Q: The target is the DNA sulfur modification protein DndE from Pseudomonadota: MERVKLTSTARNQLATIKRRTGIEHNNAICRHALCISLANPSVPPDENFAFAGGLEIDWRTLTGGQDDLYTNLLIVRLLSEGKRVSEDAIRQAFLQHVHRGLSYLVSRREEDLLAELASTLAHTV

The starting antibody Fv is: VH: DVQLQESGPSLVKPSQTLSLTCSVTGDSKTYDEWSWIRKFPGNRLEYMGYVLRFDLTIYNPSLKSRISITRDTSKNQYYLDLNSVTTEDTATYYCANNDLEYWGQGTLVTVSA VL: DIVLTQSPATLSVTPGNSVSLSCRASQSVGNNLHWYQQKSHESPRLLIKYASTLLSGIPSRFRGRGRGTRFRLSINSVETEDFGMYFCQQDYIQLATFGGGTKLEIK

Co-folded model of the target and the binder:
């Protein structure tokens, strides 16, 4: 998996989160959103994603150089759900989880959002 | 593009181990997951199993006591071993990526005395 | 295991006519249903992925529809190069499975 696409909705959600938090980089917010969604035991909804007007990001850029870590998190999640693992399946799991995570973050109150993102950044440093 | 080619014996005796090699060339750096599929006489396709990164494997339960899929990433080669074959294992064997988009040309393996 | 049942087993058609092939899954696979063409002595060729997405280089006369347990492949105005075997394949659960195939032959 070399490049990933995000929807226009996700692009707008990222802009909102950046404005509320002052975090400068889409990739850091995407990593947090991904981890929040992966920690949620419910299976994210099966959606058809439309990418017109969205973003395209190198996987290595999105993961902050931790390609294997994040790819392996998605693989473990698929295996735990009894799902098949393939490049397309990993890519679809990424889309489902990152979009669910971004929707969660956007729905948080501003003070709660800053606290949650600060906690995650402290663990990743 | 990725290119796959199966190699190995075309004739195997019953009770022996069928051993096949899949050689992968071209732009394969994005594909860490590889599958083996076979087609029986009569056009029935059977998914045999796949290997993931770190040598994790998923096998068809009907084969799991007999099948082994392994890899050598330094050679870009992927291996199928099928133990204790019978004439019912006569088929054309394919390797493919796990998305089943890129397939080898296939190799016919006949199991007979 | 998810069983895929394809019908009809054989479909005879005159070139220029349109056909529709059916695939039924024993349980829901969402849109994780893919269509392959295999001609004699060739490897399977992926035509349509995720029920309806046509792969690059596949003629627009091919069309896929469906979700859940019922899927169809349509070929508008069949051409002579279209004759051969057609398989559906699901990859929703860990083990992928194939349908039994439909043979498209000249009438």
């Amino acid at each position: 998996m070399e490049r990933v696409k995000l929807t226009s909705t996700a692009r707008n959600q990222l802009a909102t989160i950046k404005r509320r938090t002052g975090i400068e980089h889409n990739n850091a917010i995407c990593r947090h959103a991904l981890c929040i969604s992966l920690a949620n035991p419910s299976v994210p909804p099966d959606e058809n994603f439309a990418f017109a007007g969205g973003l395209e990001i190198d996987w290595r850029t999105l993961t902050g150089g931790q390609d294997d870590l994040y790819t392996n998190l998605l693989i473990v999640r698929l295996l735990s759900e009894g799902k098949r693992v393939s490049e397309d399946a990993i890519r679809q799991a990424f889309l489902q989880h990152v979009h669910r995570g971004l929707s969660y973050l956007v729905s948080r109150r501003e003070e709660d959002l800053l606290a949650e993102l600060a906690s995650t950044l402290a663990h990743t440093v | 593009d990725v290119q796959l080619q199966e190699s190995g014996p075309s004739l195997v005796k019953p009770s022996q181990t069928l051993s096949l090699t899949c050689s992968v060339t071209g732009d394969s750096k994005t594909y860490d997951e590889w599958s083996w599929i076979r087609k029986f006489p009569g056009n029935r396709l059977e998914y045999m199993g796949y290997v993931l990164r770190f040598d994790l494997t998923i096998y068809n339960p009907s084969l799991k006591s007999r099948i082994s899929i392994t890899r050598d990433t330094s050679k870009n080669q992927y291996y199928l071993d099928l133990n204790s074959v019978t004439t019912e294992d006569t088929a054309t064997y394919y390797c493919a990526n796990n998305d089943l988009e890129y397939w080898g040309q296939g190799t016919l393996v006949t199991v007979s005395a | 295991d998810i069983v895929l049942t394809q019908s009809p087993a054989t479909l005879s058609v005159t070139p220029g006519n349109s056909v529709s092939l059916s695939c039924r899954a024993s349980q829901s696979v969402g849109n994780n249903l893919h269509w392959y063409q295999q001609k004699s002595h060739e490897s399977p060729r992926l035509l349509i992925k995720y029920a309806s997405t046509l792969l690059s280089g596949i003629p627009s006369r091919f069309r896929g529809r469906g979700r859940g347990t019922r899927f169809r492949l349509s070929i508008n105005s069949v051409e002579t190069e279209d004759f051969g075997m057609y398989f559906c394949q699901q990859d929703y659960i860990q083990l992928a499975t194939f349908g039994g195939g439909t043979k498209l032959e000249i009438k």

How does it sit?

A: All structures and binding outcomes here are computed, not measured. H: and L: mark the antibody's heavy and light chains, each numbered sequentially; unprefixed residues are the target's.

The antibody gathers around the loop from Gly82 to Ser86. Arg84 touches both chains, H:Tyr50 and H:Leu52 meet Val85, and H:Arg53 and H:Phe54 reach the helix bearing Asp68, Asn72 and Ile75.

Q: How does H:Tyr50→Glu/H:Leu52→Met/L:Asn31→Leu/L:Ile93→Glu compare with the starting reference?

A: It probably matches it. H:Glu50 trades packing on Arg84 and a hydrogen bond to Val85's backbone for a salt bridge with Arg84, while H:Met52 still packs on Val85. L:Leu31 loses the hydrogen bond to Asn48, and L:Glu93 stays peripheral. Gains and losses may cancel.

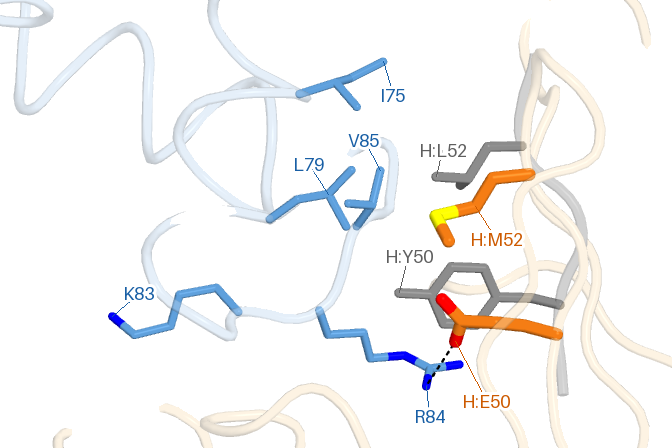
H:Tyr50→Glu/H:Leu52→Met near Arg84 and Val85, with old side chains gray, new ones orange and target residues blue. In every panel, a dashed line is a polar contact in that particular model; the text goes by what most predictions agree on, which may be fewer bonds.

Q: With L:Gln94→Leu, would binding get stronger?

A: No, it is predicted to weaken. L:Gln94 packs on Gly82 and Lys83 and shares a backbone hydrogen bond with Gly82. The variant cannot be placed reliably; perhaps branched, nonpolar leucine suits this polar turn poorly.

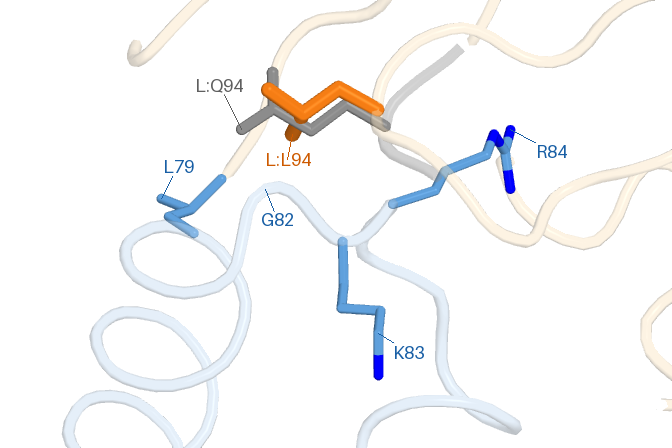
L:Gln94→Leu beside Gly82 and Lys83.

Q: Is H:Thr30→Tyr/H:Tyr31→Arg/L:Tyr50→Lys/L:Asp91→Glu harmful or helpful?

A: Neither; the prediction is roughly neutral. H:Tyr30 gains packing on Glu2, H:Arg31 finds no lasting partner, and L:Glu91 still rests against Arg84. Both position L:50 and H:Asp99 stop packing on Asp88, possibly offsetting the gain.

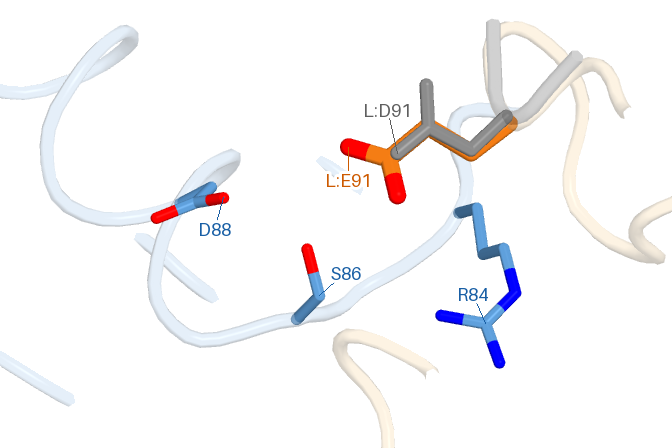
L:Asp91→Glu near Arg84, Ser86 and Asp88.

Q: How would binding shift with H:Tyr50→Met/H:Asp99→Tyr/L:Asp91→Gln/L:Ala96→Gln?

A: It would likely weaken. In the reference, H:Tyr50, L:Asp91 and L:Ala96 surround Arg84, and H:Asp99 hydrogen-bonds to Ser86 and the backbone just beyond. No dependable pose emerges. Larger side chains may crowd this region, but no single mutation can be blamed.

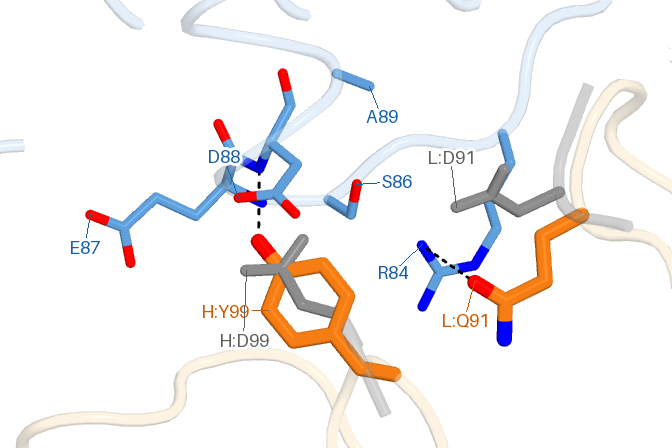
H:Asp99→Tyr/L:Asp91→Gln near Arg84, Ser86, Glu87 and Asp88.

Q: How does H:Leu52→Phe/H:Ile58→Val/L:Tyr92→Leu/L:Ile93→Arg compare with the reference?

A: It probably outperforms it, and becomes the reference. H:Phe52 extends packing from Val85 to Ser86 and Ile90, plausibly covering more nonpolar surface. L:Leu92 exchanges packing on Lys83 for a backbone hydrogen bond with Arg84, and L:Arg93 bonds to Glu81's backbone. Position H:58 remains out of contact.

Elsewhere, H:Arg53 leaves Asp68 and Ile75 for a salt bridge with Glu87, H:Phe54 leaves Asn72, H:Leu56 gains Leu79, and L:Tyr50 hydrogen-bonds to Asp88. The credit belongs to the whole set.

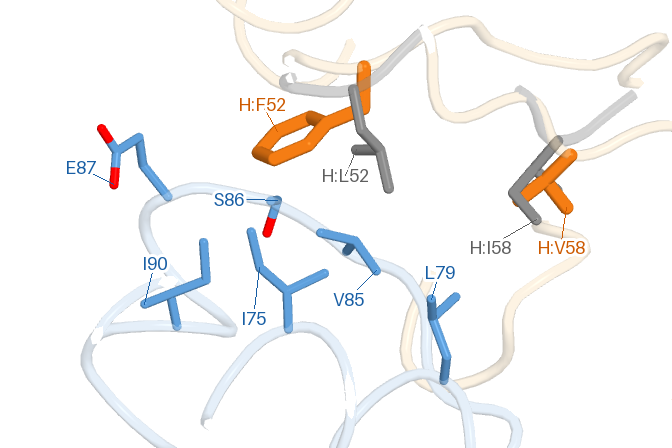
H:Leu52→Phe/H:Ile58→Val with Leu79, Val85, Ser86 and Ile90.

Q: Would H:Leu56→Pro strengthen binding?

A: No, it is expected to weaken sharply, with no trustworthy pose. H:Leu56 packs on Leu79 and Val85. Proline probably sacrifices that hydrophobic reach and may distort the heavy chain's second binding loop.

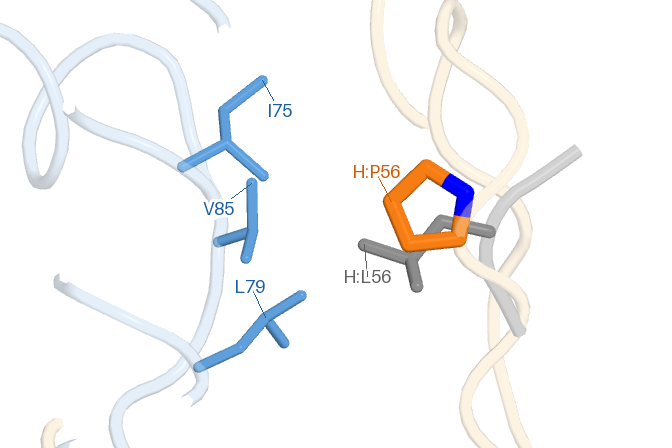
H:Leu56→Pro near Leu79 and Val85.

Q: Is L:Asn32→Trp harmful or helpful?

A: Helpful, by prediction, and it carries forward. The asparagine has no consistent contact, whereas tryptophan packs on Asp88, Ala89 and Gln92. Its broad ring apparently fills unused space against this helix.

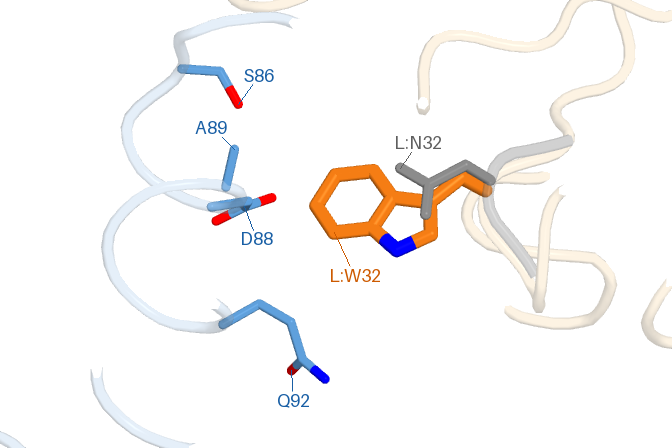
L:Asn32→Trp beside Asp88, Ala89 and Gln92.

Q: How would binding shift with H:Tyr50→Ser/H:Arg53→Pro/H:Asp99→Asn/L:Gly30→Arg?

A: It would likely weaken greatly, and the placement becomes uncertain. The set removes H:Tyr50's ring from Arg84 and H:Arg53's salt bridge with Glu87. Neutralizing H:Asp99 near Asp88 and adding a positive charge near Asp46 look favorable in principle, but any benefit is masked.

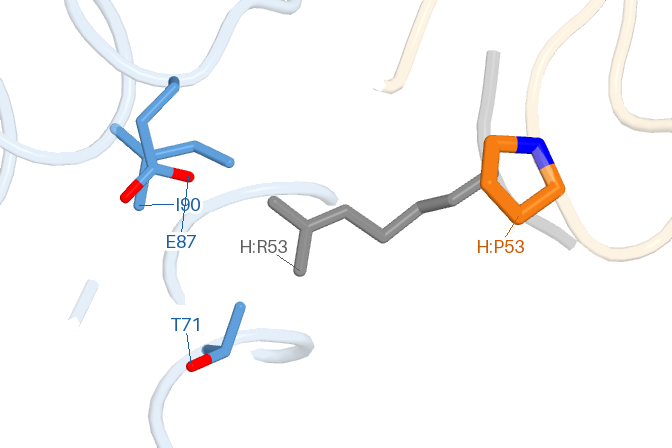
H:Arg53→Pro near Glu87 and Ile90, with the variant laid onto the earlier design's pose.

Q: How does L:Leu92→Pro compare with the reference?

A: It probably underperforms by a wide margin. Its backbone hydrogen bond with Arg84 survives. L:Arg93 swaps its bond to Glu81 for a backbone bond with Arg84, while L:Asn31 and L:Arg67 gain bonds to Asn48 and Asp46. These contacts do not explain the drop; proline may strain the loop.

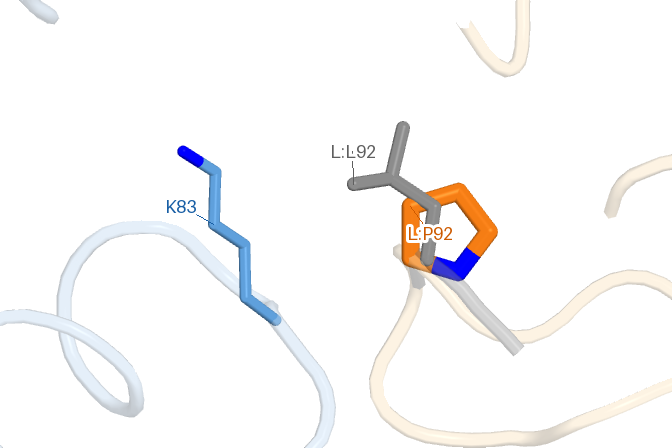
L:Leu92→Pro beside Lys83.

Q: Would H:Phe52→Lys make binding stronger?

A: No, the prediction is much weaker binding, without a credible pose. The ring lies on Val85, Ser86 and Ile90, a largely nonpolar patch where burying a charge is probably costly.

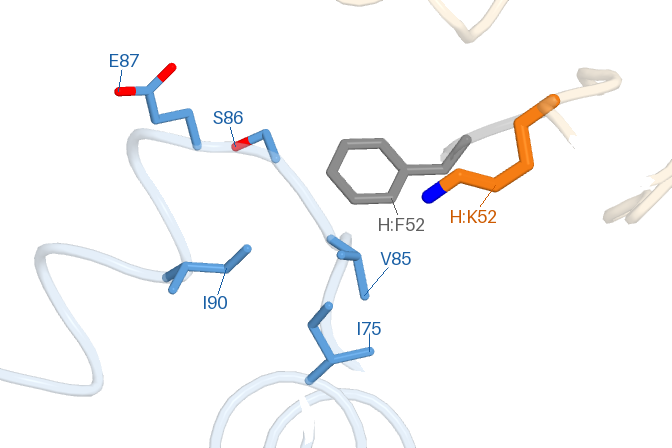
H:Phe52→Lys near Ile75, Val85, Ser86 and Ile90.

Q: Is L:Asp91→Ser harmful or helpful?

A: It is predicted to help, and joins the reference. Aspartate packs on Arg84, while serine only grazes it, so contacts alone do not explain the gain. A smaller side chain may leave Arg84 more room.

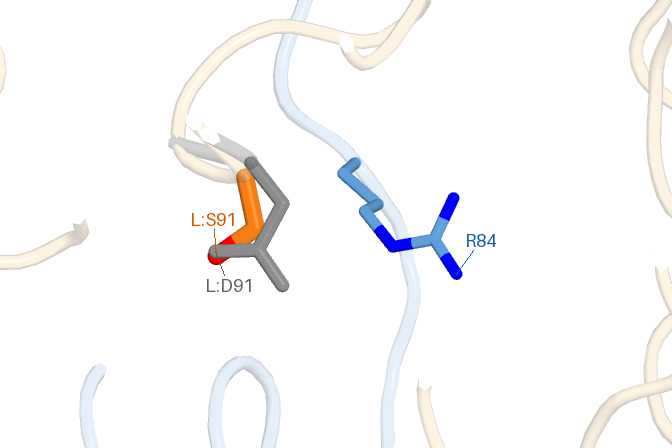
L:Asp91→Ser beside Arg84.

Q: How would binding shift with L:Gly30→Glu?

A: It would probably not shift, so glycine stays. Glutamate packs on Asp46, which glycine hardly reaches, but brings like charges together, and L:Arg93 stops packing on Gly82. These effects may balance.

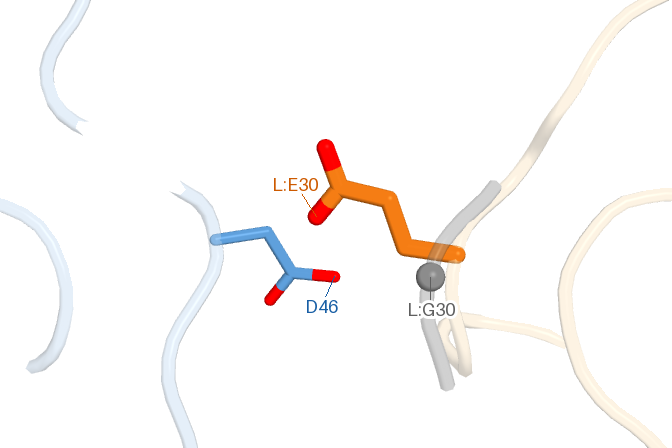
L:Gly30→Glu beside Asp46.

Q: How does L:Leu95→Pro compare with the reference?

A: It probably outperforms it, and is kept. Neither residue holds a contact with the target, so the effect seems indirect. Proline may steady the loop that presents L:Leu92, L:Arg93 and L:Gln94.

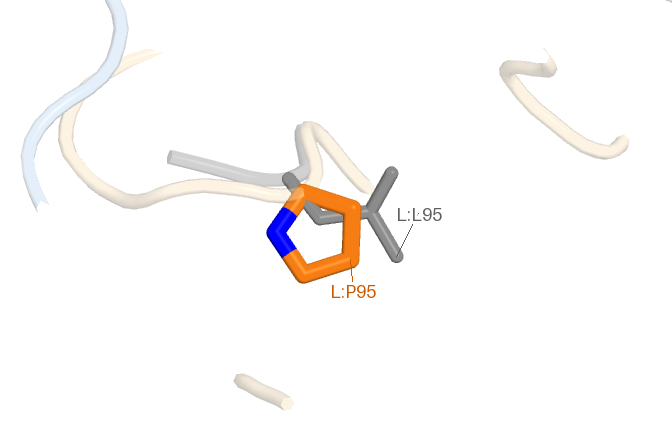
L:Leu95→Pro, with no target residue close enough to draw.

Q: Would H:Phe54→Gly/L:Trp32→Asn/L:Leu92→Asp/L:Arg93→Ile strengthen binding?

A: No, it is expected to weaken substantially. In the current reference, H:Phe54 packs on Asp68, Thr71, Asn72 and Ile75; glycine loses all of this, and L:Asn32 gives up tryptophan's packing from Asp88 to Gln92. L:Ile93 touches Lys83 instead of Glu81 and Gly82. L:Asp92 gains a salt bridge with Lys83, apparently too little to offset the combined losses.

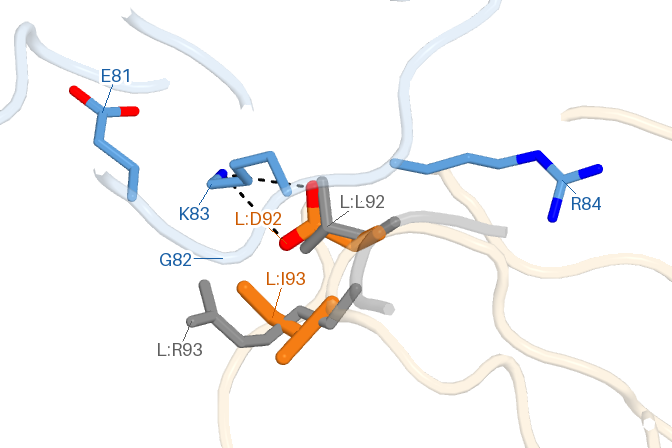
L:Leu92→Asp/L:Arg93→Ile along Glu81, Gly82, Lys83 and Arg84.

Q: Is L:Tyr50→Glu harmful or helpful?

A: Harmful, by prediction. Tyrosine packs on and hydrogen-bonds to Asp88. Glutamate instead places a negative charge beside it, although L:Lys49 gains a salt bridge there. Since lysine at L:50 is tolerated in an earlier combination, repulsion may matter more than losing the ring.

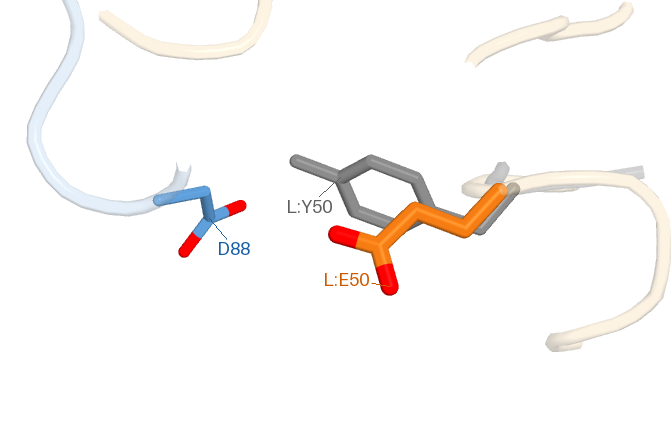
L:Tyr50→Glu beside Asp88.

Q: Which design is best overall?

A: The one carrying H:Leu52→Phe/H:Ile58→Val/L:Asn32→Trp/L:Asp91→Ser/L:Tyr92→Leu/L:Ile93→Arg/L:Leu95→Pro. It has a confidently modelled interface and is predicted to bind far better than the start: VH: DVQLQESGPSLVKPSQTLSLTCSVTGDSKTYDEWSWIRKFPGNRLEYMGYVFRFDLTVYNPSLKSRISITRDTSKNQYYLDLNSVTTEDTATYYCANNDLEYWGQGTLVTVSA VL: DIVLTQSPATLSVTPGNSVSLSCRASQSVGNWLHWYQQKSHESPRLLIKYASTLLSGIPSRFRGRGRGTRFRLSINSVETEDFGMYFCQQSLRQPATFGGGTKLEIK

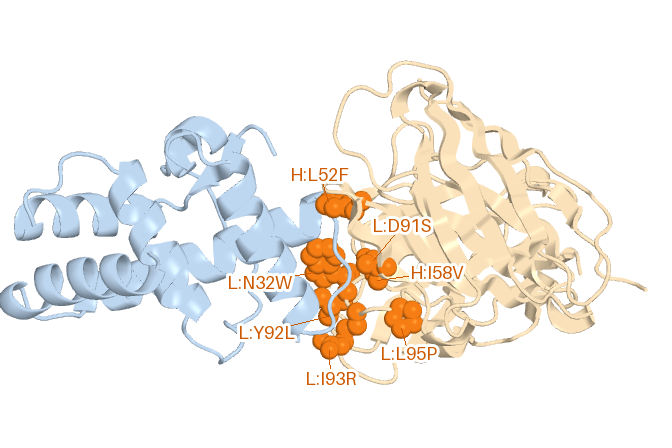
The whole final complex, with the target pale blue, the binder pale orange and changed side chains as orange spheres.

Q: What does this target want from a binder?

A: The predictions favor a grip on the loop around Arg84, flanked by packing on both helices. H:Glu33, H:Tyr47 and H:Tyr50 hold Arg84, with a small serine preferred at L:91. L:Leu92, L:Arg93 and L:Gln94 hydrogen-bond to the target's backbone, seemingly supported by L:Pro95.

They favor hydrophobic side chains at H:52, H:54 and H:56 over Ile75, Leu79, Val85 and Ile90, and a large aromatic at L:32 against Ala89 and its neighbors. H:Arg53 complements Glu87, and L:Tyr50 offers Asp88 a hydrogen bond.

They disfavor lysine at H:52, glutamate at L:50, leucine at L:94, and proline at the contacting positions H:56 and L:92.